A nanobody against a Methanolacinia flavodoxin/nitric oxide synthase

Our target is a flavodoxin/nitric oxide synthase from Methanolacinia, possibly just one domain of it: MKSLIVYHSETGNTRRVAEYIHEKTDSDIIELNPEKKYSRIGMYTSGIKRALMQQGDEIGISNIDLSNYDIVIIGTPVWGGHPTPVVNAGLGIIKEAKGKKAVAFATYRGSEGETLNILRKRLEDAGMNVLGAYGFSEKETEDSGKIDEMIKEAGL

Our starting binder is this nanobody: QVQLQESGGGLVQPGGSLRLSCAASGSLSGNYIMGWYRQDPGKGRELVALIDDDGDTNYAGSVKGRFTISRDNAKNTVYLEMSSLKPEDTAVYYCNALLYWGLSDFREFWGQGTQVTVSS

The site has two parts. One is a helical stretch of the target that includes Tyr44, Thr45, Ile48, Lys49, Leu52 and Met53. The other is a group of loops carrying Val78 to His82, Arg109 and Ser111, with Glu114 nearby. At the start, the nanobody's CDR1 and CDR2 face the helical stretch, while CDR3 spans both parts. We number residues sequentially along each chain, without an antibody numbering scheme.

Every structure and effect here is a prediction from a computer model, and real binding may differ. Each design is built on the current lead, the best so far, and compared with it.

1. We begin with D52F, which is predicted to bind much more weakly than the starting design. The binder's Asp52, in CDR2, lies against the target's Lys49 and Met53. With phenylalanine there, the model cannot place the nanobody with confidence. A plausible reading is that a bulky, uncharged ring suits the neighbourhood of a lysine less well than a small acid does.

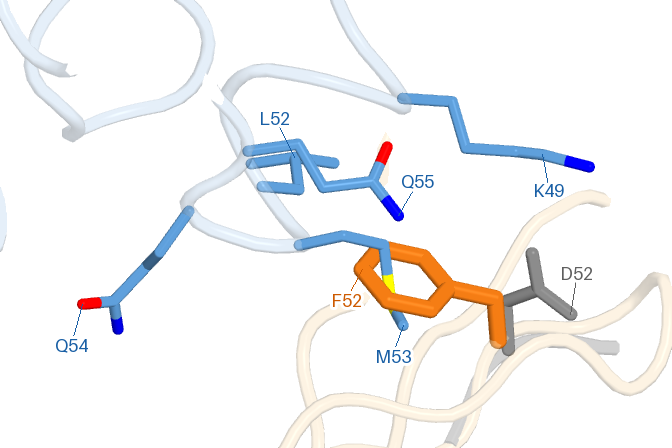
D52F laid onto the earlier pose near the target's Lys49, Leu52 and Met53, with the old side chain gray, the new one orange and target residues blue. The close-ups each come from a single predicted structure, whose polar contacts are dashed; some don't hold up in repeat predictions, and the text doesn't count them.

2. With L50M, predicted binding is reduced. Leu50, also in CDR2, rests against the target's Met53 and Gln54. Methionine is similarly hydrophobic but unbranched and more flexible, so it may fill that space less well. The variant has no reliable pose against which to check that idea, and the starting design remains the current lead.

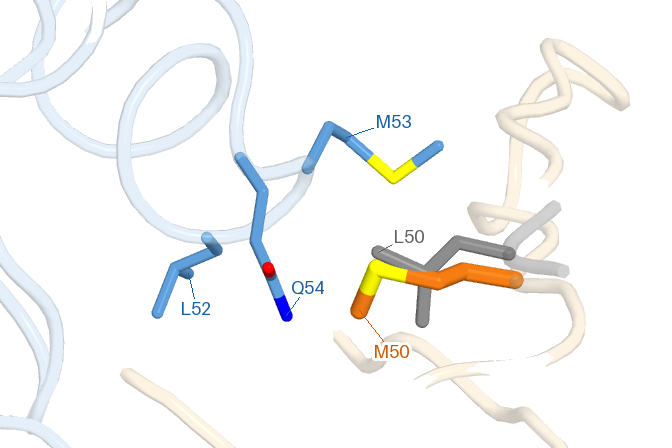
L50M beside the target's Leu52, Met53 and Gln54.

3. Y100L is also predicted to bind more weakly. In CDR3, Tyr100 covers the target's Ile48 and Leu52; with leucine, the binding arrangement becomes uncertain. Leucine keeps hydrophobic character but gives up the ring and the hydroxyl, which suggests that being nonpolar is not enough here.

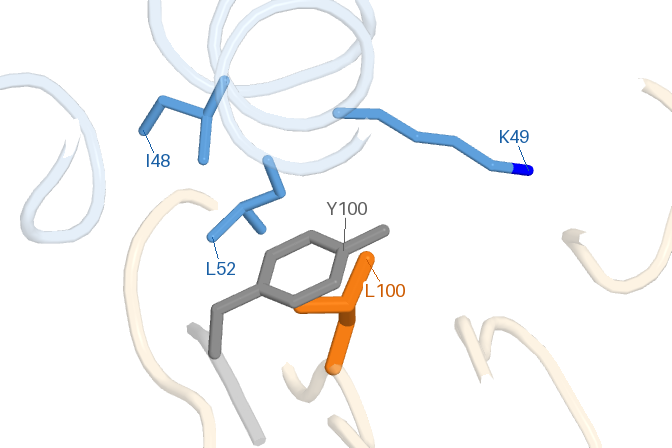
Y100L near the target's Ile48, Lys49 and Leu52.

4. For I51S, predicted binding is improved. Position 51, in CDR2, only grazes the target's Met53, whether it is isoleucine or serine. The visible gain is elsewhere, as the binder's Tyr100 now reaches the target's Lys49. The effect may be indirect, since the edited residue's own contacts do not explain it. We carry I51S forward in the current lead.

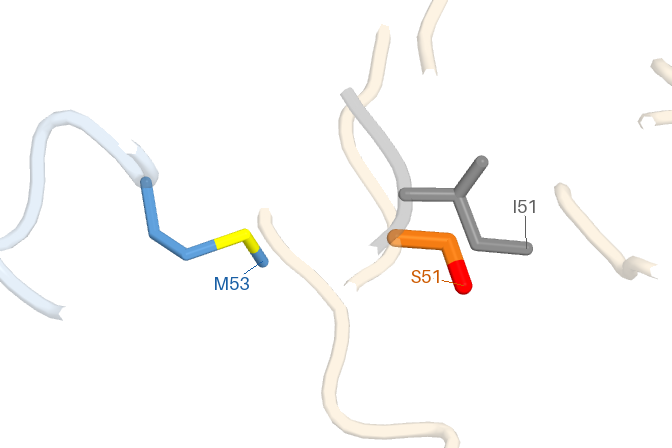
I51S next to the target's Met53.

5. D53S/L103F/E108Q is predicted to bind much more tightly. In CDR2, Ser53 gives up the salt bridge that aspartate made with the target's Lys49. In CDR3, Phe103 keeps leucine's contacts with the target's Met43, Tyr44 and Trp79 and its backbone hydrogen bond to Gly80, while trading Ile48 for Tyr38 and Gly47. A phenyl ring seems well suited to this aromatic patch. Gln108, also in CDR3, removes a negative charge near the target's Glu114, probably easing repulsion.

The whole pose shifts too: the binder's Ile33 moves from the target's Met53 toward Ile48 and Lys49, and its Tyr37 and Leu50 let go of Gln54. We cannot credit any single edit, and all three enter the current lead.

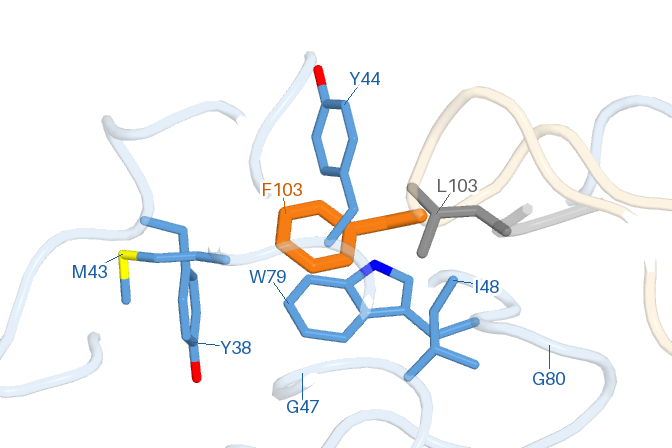
L103F among the target's Tyr38, Met43, Tyr44, Gly47, Ile48, Trp79 and Gly80.

6. N58Q sharply reduces predicted binding. In the current lead, Asn58 of CDR2 hydrogen-bonds to the target's Lys49 and lies along both Lys49 and Met53. The longer glutamine keeps Met53 but bonds to the backbone of Gln54 instead. The binder's Ile33 and Leu50 also lose touch with Lys49, so the extra length appears to disturb the fit around that lysine.

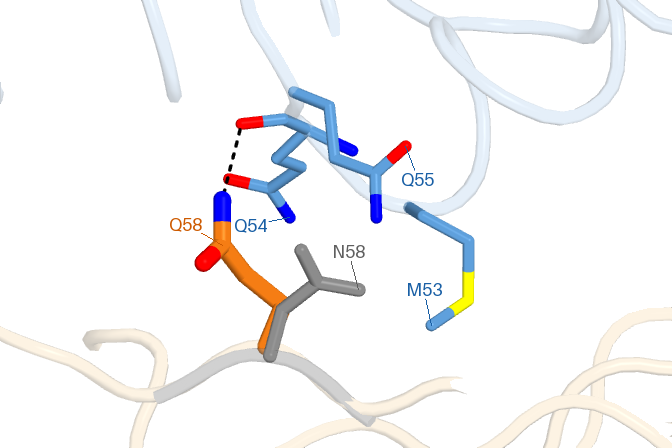
N58Q near the target's Met53, Gln54 and Gln55, with the old binder laid onto the new pose.

7. D52A/N58D/G102E is predicted to bind far more weakly. Ala52 loses the salt bridge to the target's Lys49 and the contact with Thr45 that Asp52 makes in the current lead. New salt bridges do appear: the binder's Asp58 and Asp56 pair with Lys49, and Glu102 in CDR3 pairs with the target's Arg109. Meanwhile, the binder's Tyr100 leaves Thr45 and its Phe103 leaves Tyr38. We cannot separate the edits, but added charge pairs evidently need not make up for a disturbed fit.

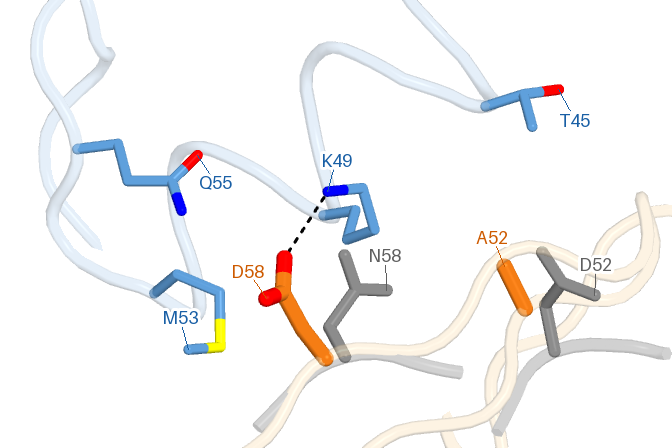
N58D and D52A near the target's Thr45, Lys49, Met53 and Gln55.

8. For D56K/Y100M/F103Y, predicted binding is again greatly reduced. Asp56, in CDR2, brushes the target's Lys49, whereas the new lysine brushes Met53. Tyr100 lies against the target's Tyr44, Thr45 and Ile48 and hydrogen-bonds to Thr45; methionine touches only Leu52. Tyr103 retains just Tyr44 from phenylalanine's patch and loses the backbone bond to Gly80. The pose shifts and much of CDR3's hold is gone, though any of the edits could be responsible.

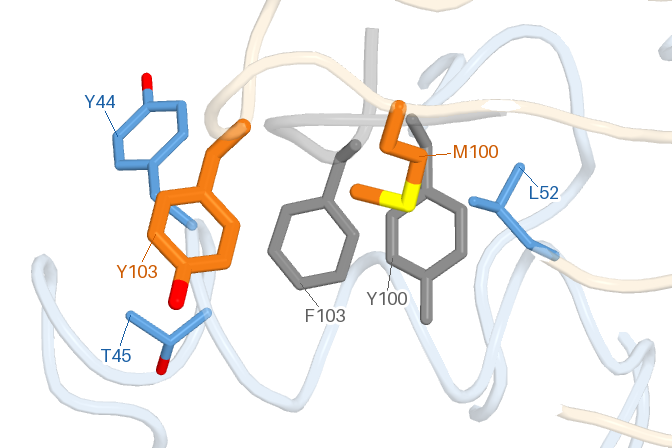
F103Y and Y100M near the target's Tyr44, Thr45 and Leu52, with the old binder laid onto the new pose.

9. I33F is predicted to bind more tightly. Ile33, in CDR1, sits against the target's Ile48, Lys49 and Leu52. Phenylalanine keeps all of these and extends to Thr45, so the broader ring probably covers this helical face better. Its neighbours adjust: the binder's Leu47 moves from Met53 to Leu52, Leu50 leaves Lys49, and Asp52 leaves Thr45. Farther off, Ser104 gains contact with the target's Arg109. I33F joins the current lead.

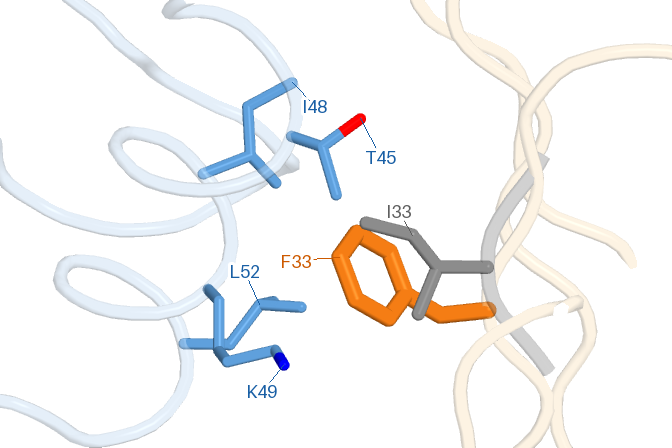
I33F against the target's Thr45, Ile48, Lys49 and Leu52.

10. Y100F/F103P/F106Y, all in CDR3, brings a large reduction in predicted binding. Without a hydroxyl, Phe100 cannot hydrogen-bond to the target's Thr45, and it touches only Ile48. Pro103 holds on to much of its patch and the Gly80 backbone bond, but exchanges Tyr38 and Gly47 for Ile48. Tyr106 keeps phenylalanine's contacts and adds hydrogen bonds to the target's backbone at Gly81, Ser111 and Gly113. The losses may outweigh those new bonds, but F106Y is not tested alone.

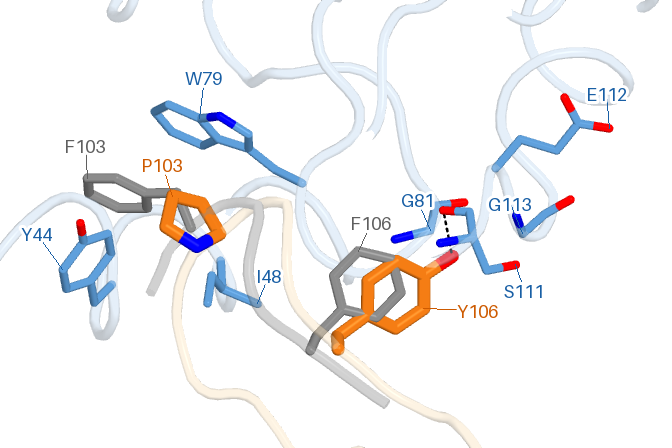
F103P and F106Y near the target's Tyr44, Ile48, Trp79, Gly81, Ser111 and Gly113.

11. With S104R, predicted binding is essentially unchanged. Ser104, in CDR3, hydrogen-bonds to the backbone of the target's Val78 and touches Arg109. Arginine instead makes a hydrogen bond to Thr11 and a salt bridge to Glu138, while bringing its positive charge close to Arg109. Gains and costs may roughly cancel, and the current lead keeps serine.

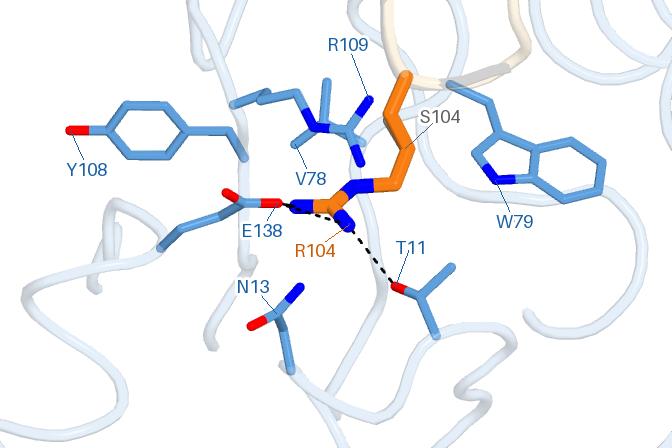
S104R near the target's Thr11, Val78, Arg109 and Glu138.

12. D56L is predicted to bind much more weakly. The binder's Asp56 makes only glancing contact with the target's Lys49, yet with leucine the model finds no dependable pose. So slight a contact does not explain so large an effect. The acid may help through longer-range attraction to Lys49, or by shaping the CDR2 turn.

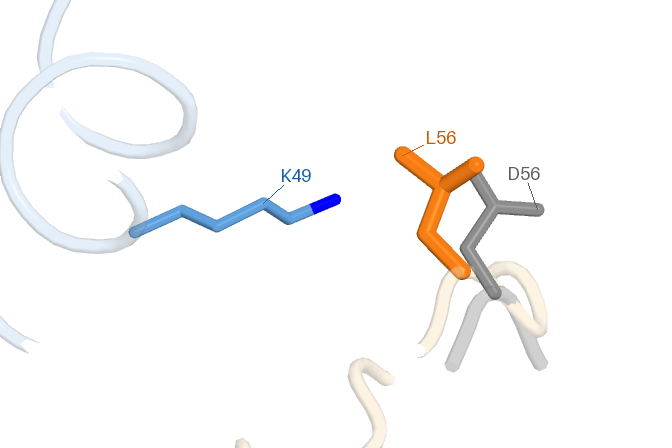
D56L near the target's Lys49, with the variant laid onto the earlier pose.

13. G102S leaves predicted binding about the same. Gly102, in CDR3, skims the target's Tyr44 and Ile48, and serine settles more closely against Tyr44. There seems to be room for a small side chain, but no clear benefit, so glycine stays.

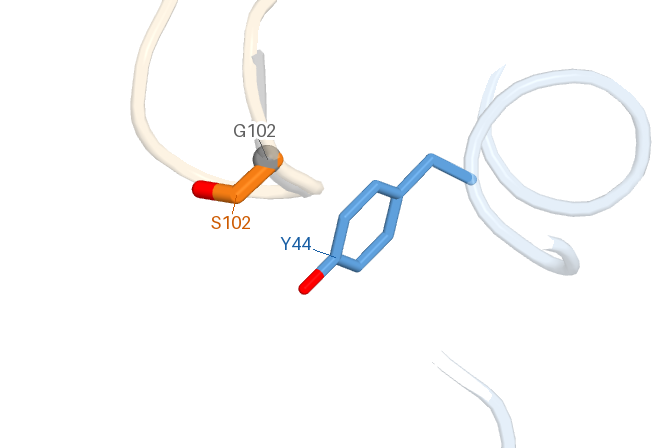
G102S beside the target's Tyr44.

14. For F33I/Y100F/D105G, predicted binding is strongly reduced. Ile33 touches the same target residues as phenylalanine here, although design 9 favors the ring. Phe100 stays against the target's Tyr44, Thr45 and Ile48 but loses the hydrogen bond to Thr45. In CDR3, Gly105 gives up aspartate's salt bridge to the target's Arg109, and the binder's Phe103 also loses Gly47. Each edit may cost something, and we cannot apportion the loss.

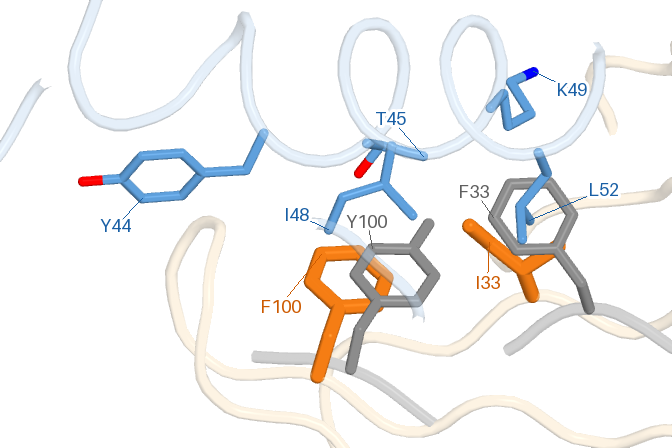
F33I and Y100F against the target's Tyr44, Thr45, Ile48, Lys49 and Leu52.

15. F33E is predicted to bind far more weakly. The binder's Phe33 covers the target's Thr45, Ile48, Lys49 and Leu52; with glutamate, no convincing pose emerges. An acid could in principle pair with Lys49, but here it would also sit against Ile48 and Leu52. Together with design 9, this suggests that the position needs nonpolar surface more than a complementary charge.

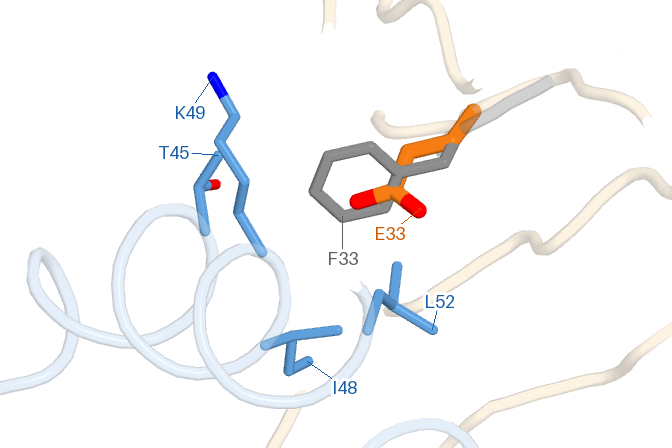
F33E near the target's Thr45, Ile48, Lys49 and Leu52, with the variant laid onto the earlier pose.

16. L98Y greatly reduces predicted binding. Leu98, in CDR3, rests against the target's Gly80. Tyrosine keeps that contact, hydrogen-bonds to the Gly80 backbone and reaches Leu52, while the binder's Trp101 and Gly102 gain backbone hydrogen bonds to Tyr44. However, its Tyr100 loses Thr45 and its Phe103 loses Tyr38, as in design 7. The larger side chain probably pushes CDR3 out of a better arrangement.

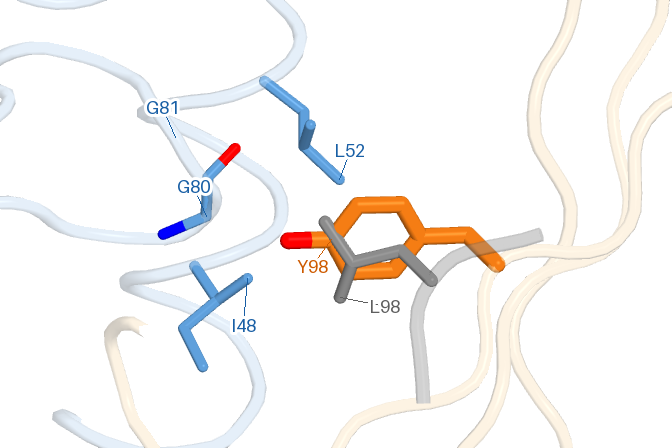
L98Y near the target's Ile48, Leu52, Gly80 and Gly81.

The best overall is design 9, carrying I33F/I51S/D53S/L103F/E108Q. It is predicted to bind much more tightly than the starting nanobody, and its interface is modelled with confidence.

Its sequence is: QVQLQESGGGLVQPGGSLRLSCAASGSLSGNYFMGWYRQDPGKGRELVALSDSDGDTNYAGSVKGRFTISRDNAKNTVYLEMSSLKPEDTAVYYCNALLYWGFSDFRQFWGQGTQVTVSS

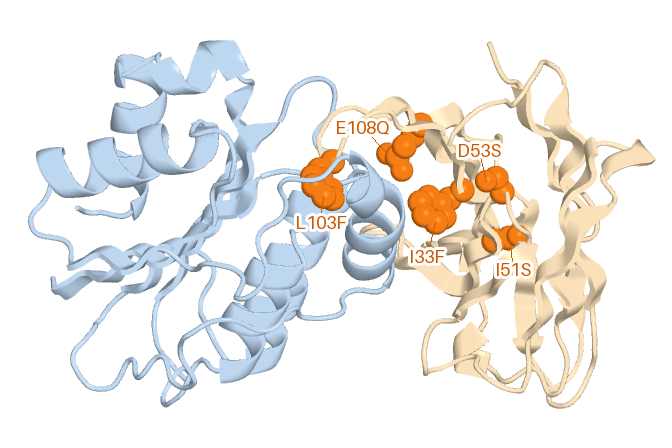
The final complex, with the target pale blue, the binder pale orange and the side chains that differ from the start as orange spheres.

So what does this target want from a binder? On the helical stretch, the predictions favor nonpolar cover: phenylalanine at binder position 33 over the target's Thr45, Ile48, Lys49 and Leu52, and leucine at 50 against Leu52 and Met53. They favor tyrosine at 100, with its ring against Tyr44 and Ile48 and a hydrogen bond to Thr45. Around the target's Lys49, they favor keeping the binder's short polar residues, Asp52, Asp56 and Asn58.

Toward the loops, the favored design places Phe103 between the target's Tyr38, Met43, Tyr44 and Trp79, with a backbone bond to Gly80. Its Phe106 lies over Val78, Gly80, Gly81 and Ser111, its Asp105 pairs with Arg109, and position 108 is neutral. The evidence for these choices comes only from combined edits. Serine at 51 is favored for unclear reasons, while 102 tolerates serine and 104 tolerates arginine.

The predictions argue against an acid at 33, hydrophobic replacements at 52 and 56, a longer amide at 58 and a bulky ring at 98. They also caution against new hydrogen bonds or salt bridges that come at the cost of the fit of Tyr100 and Phe103.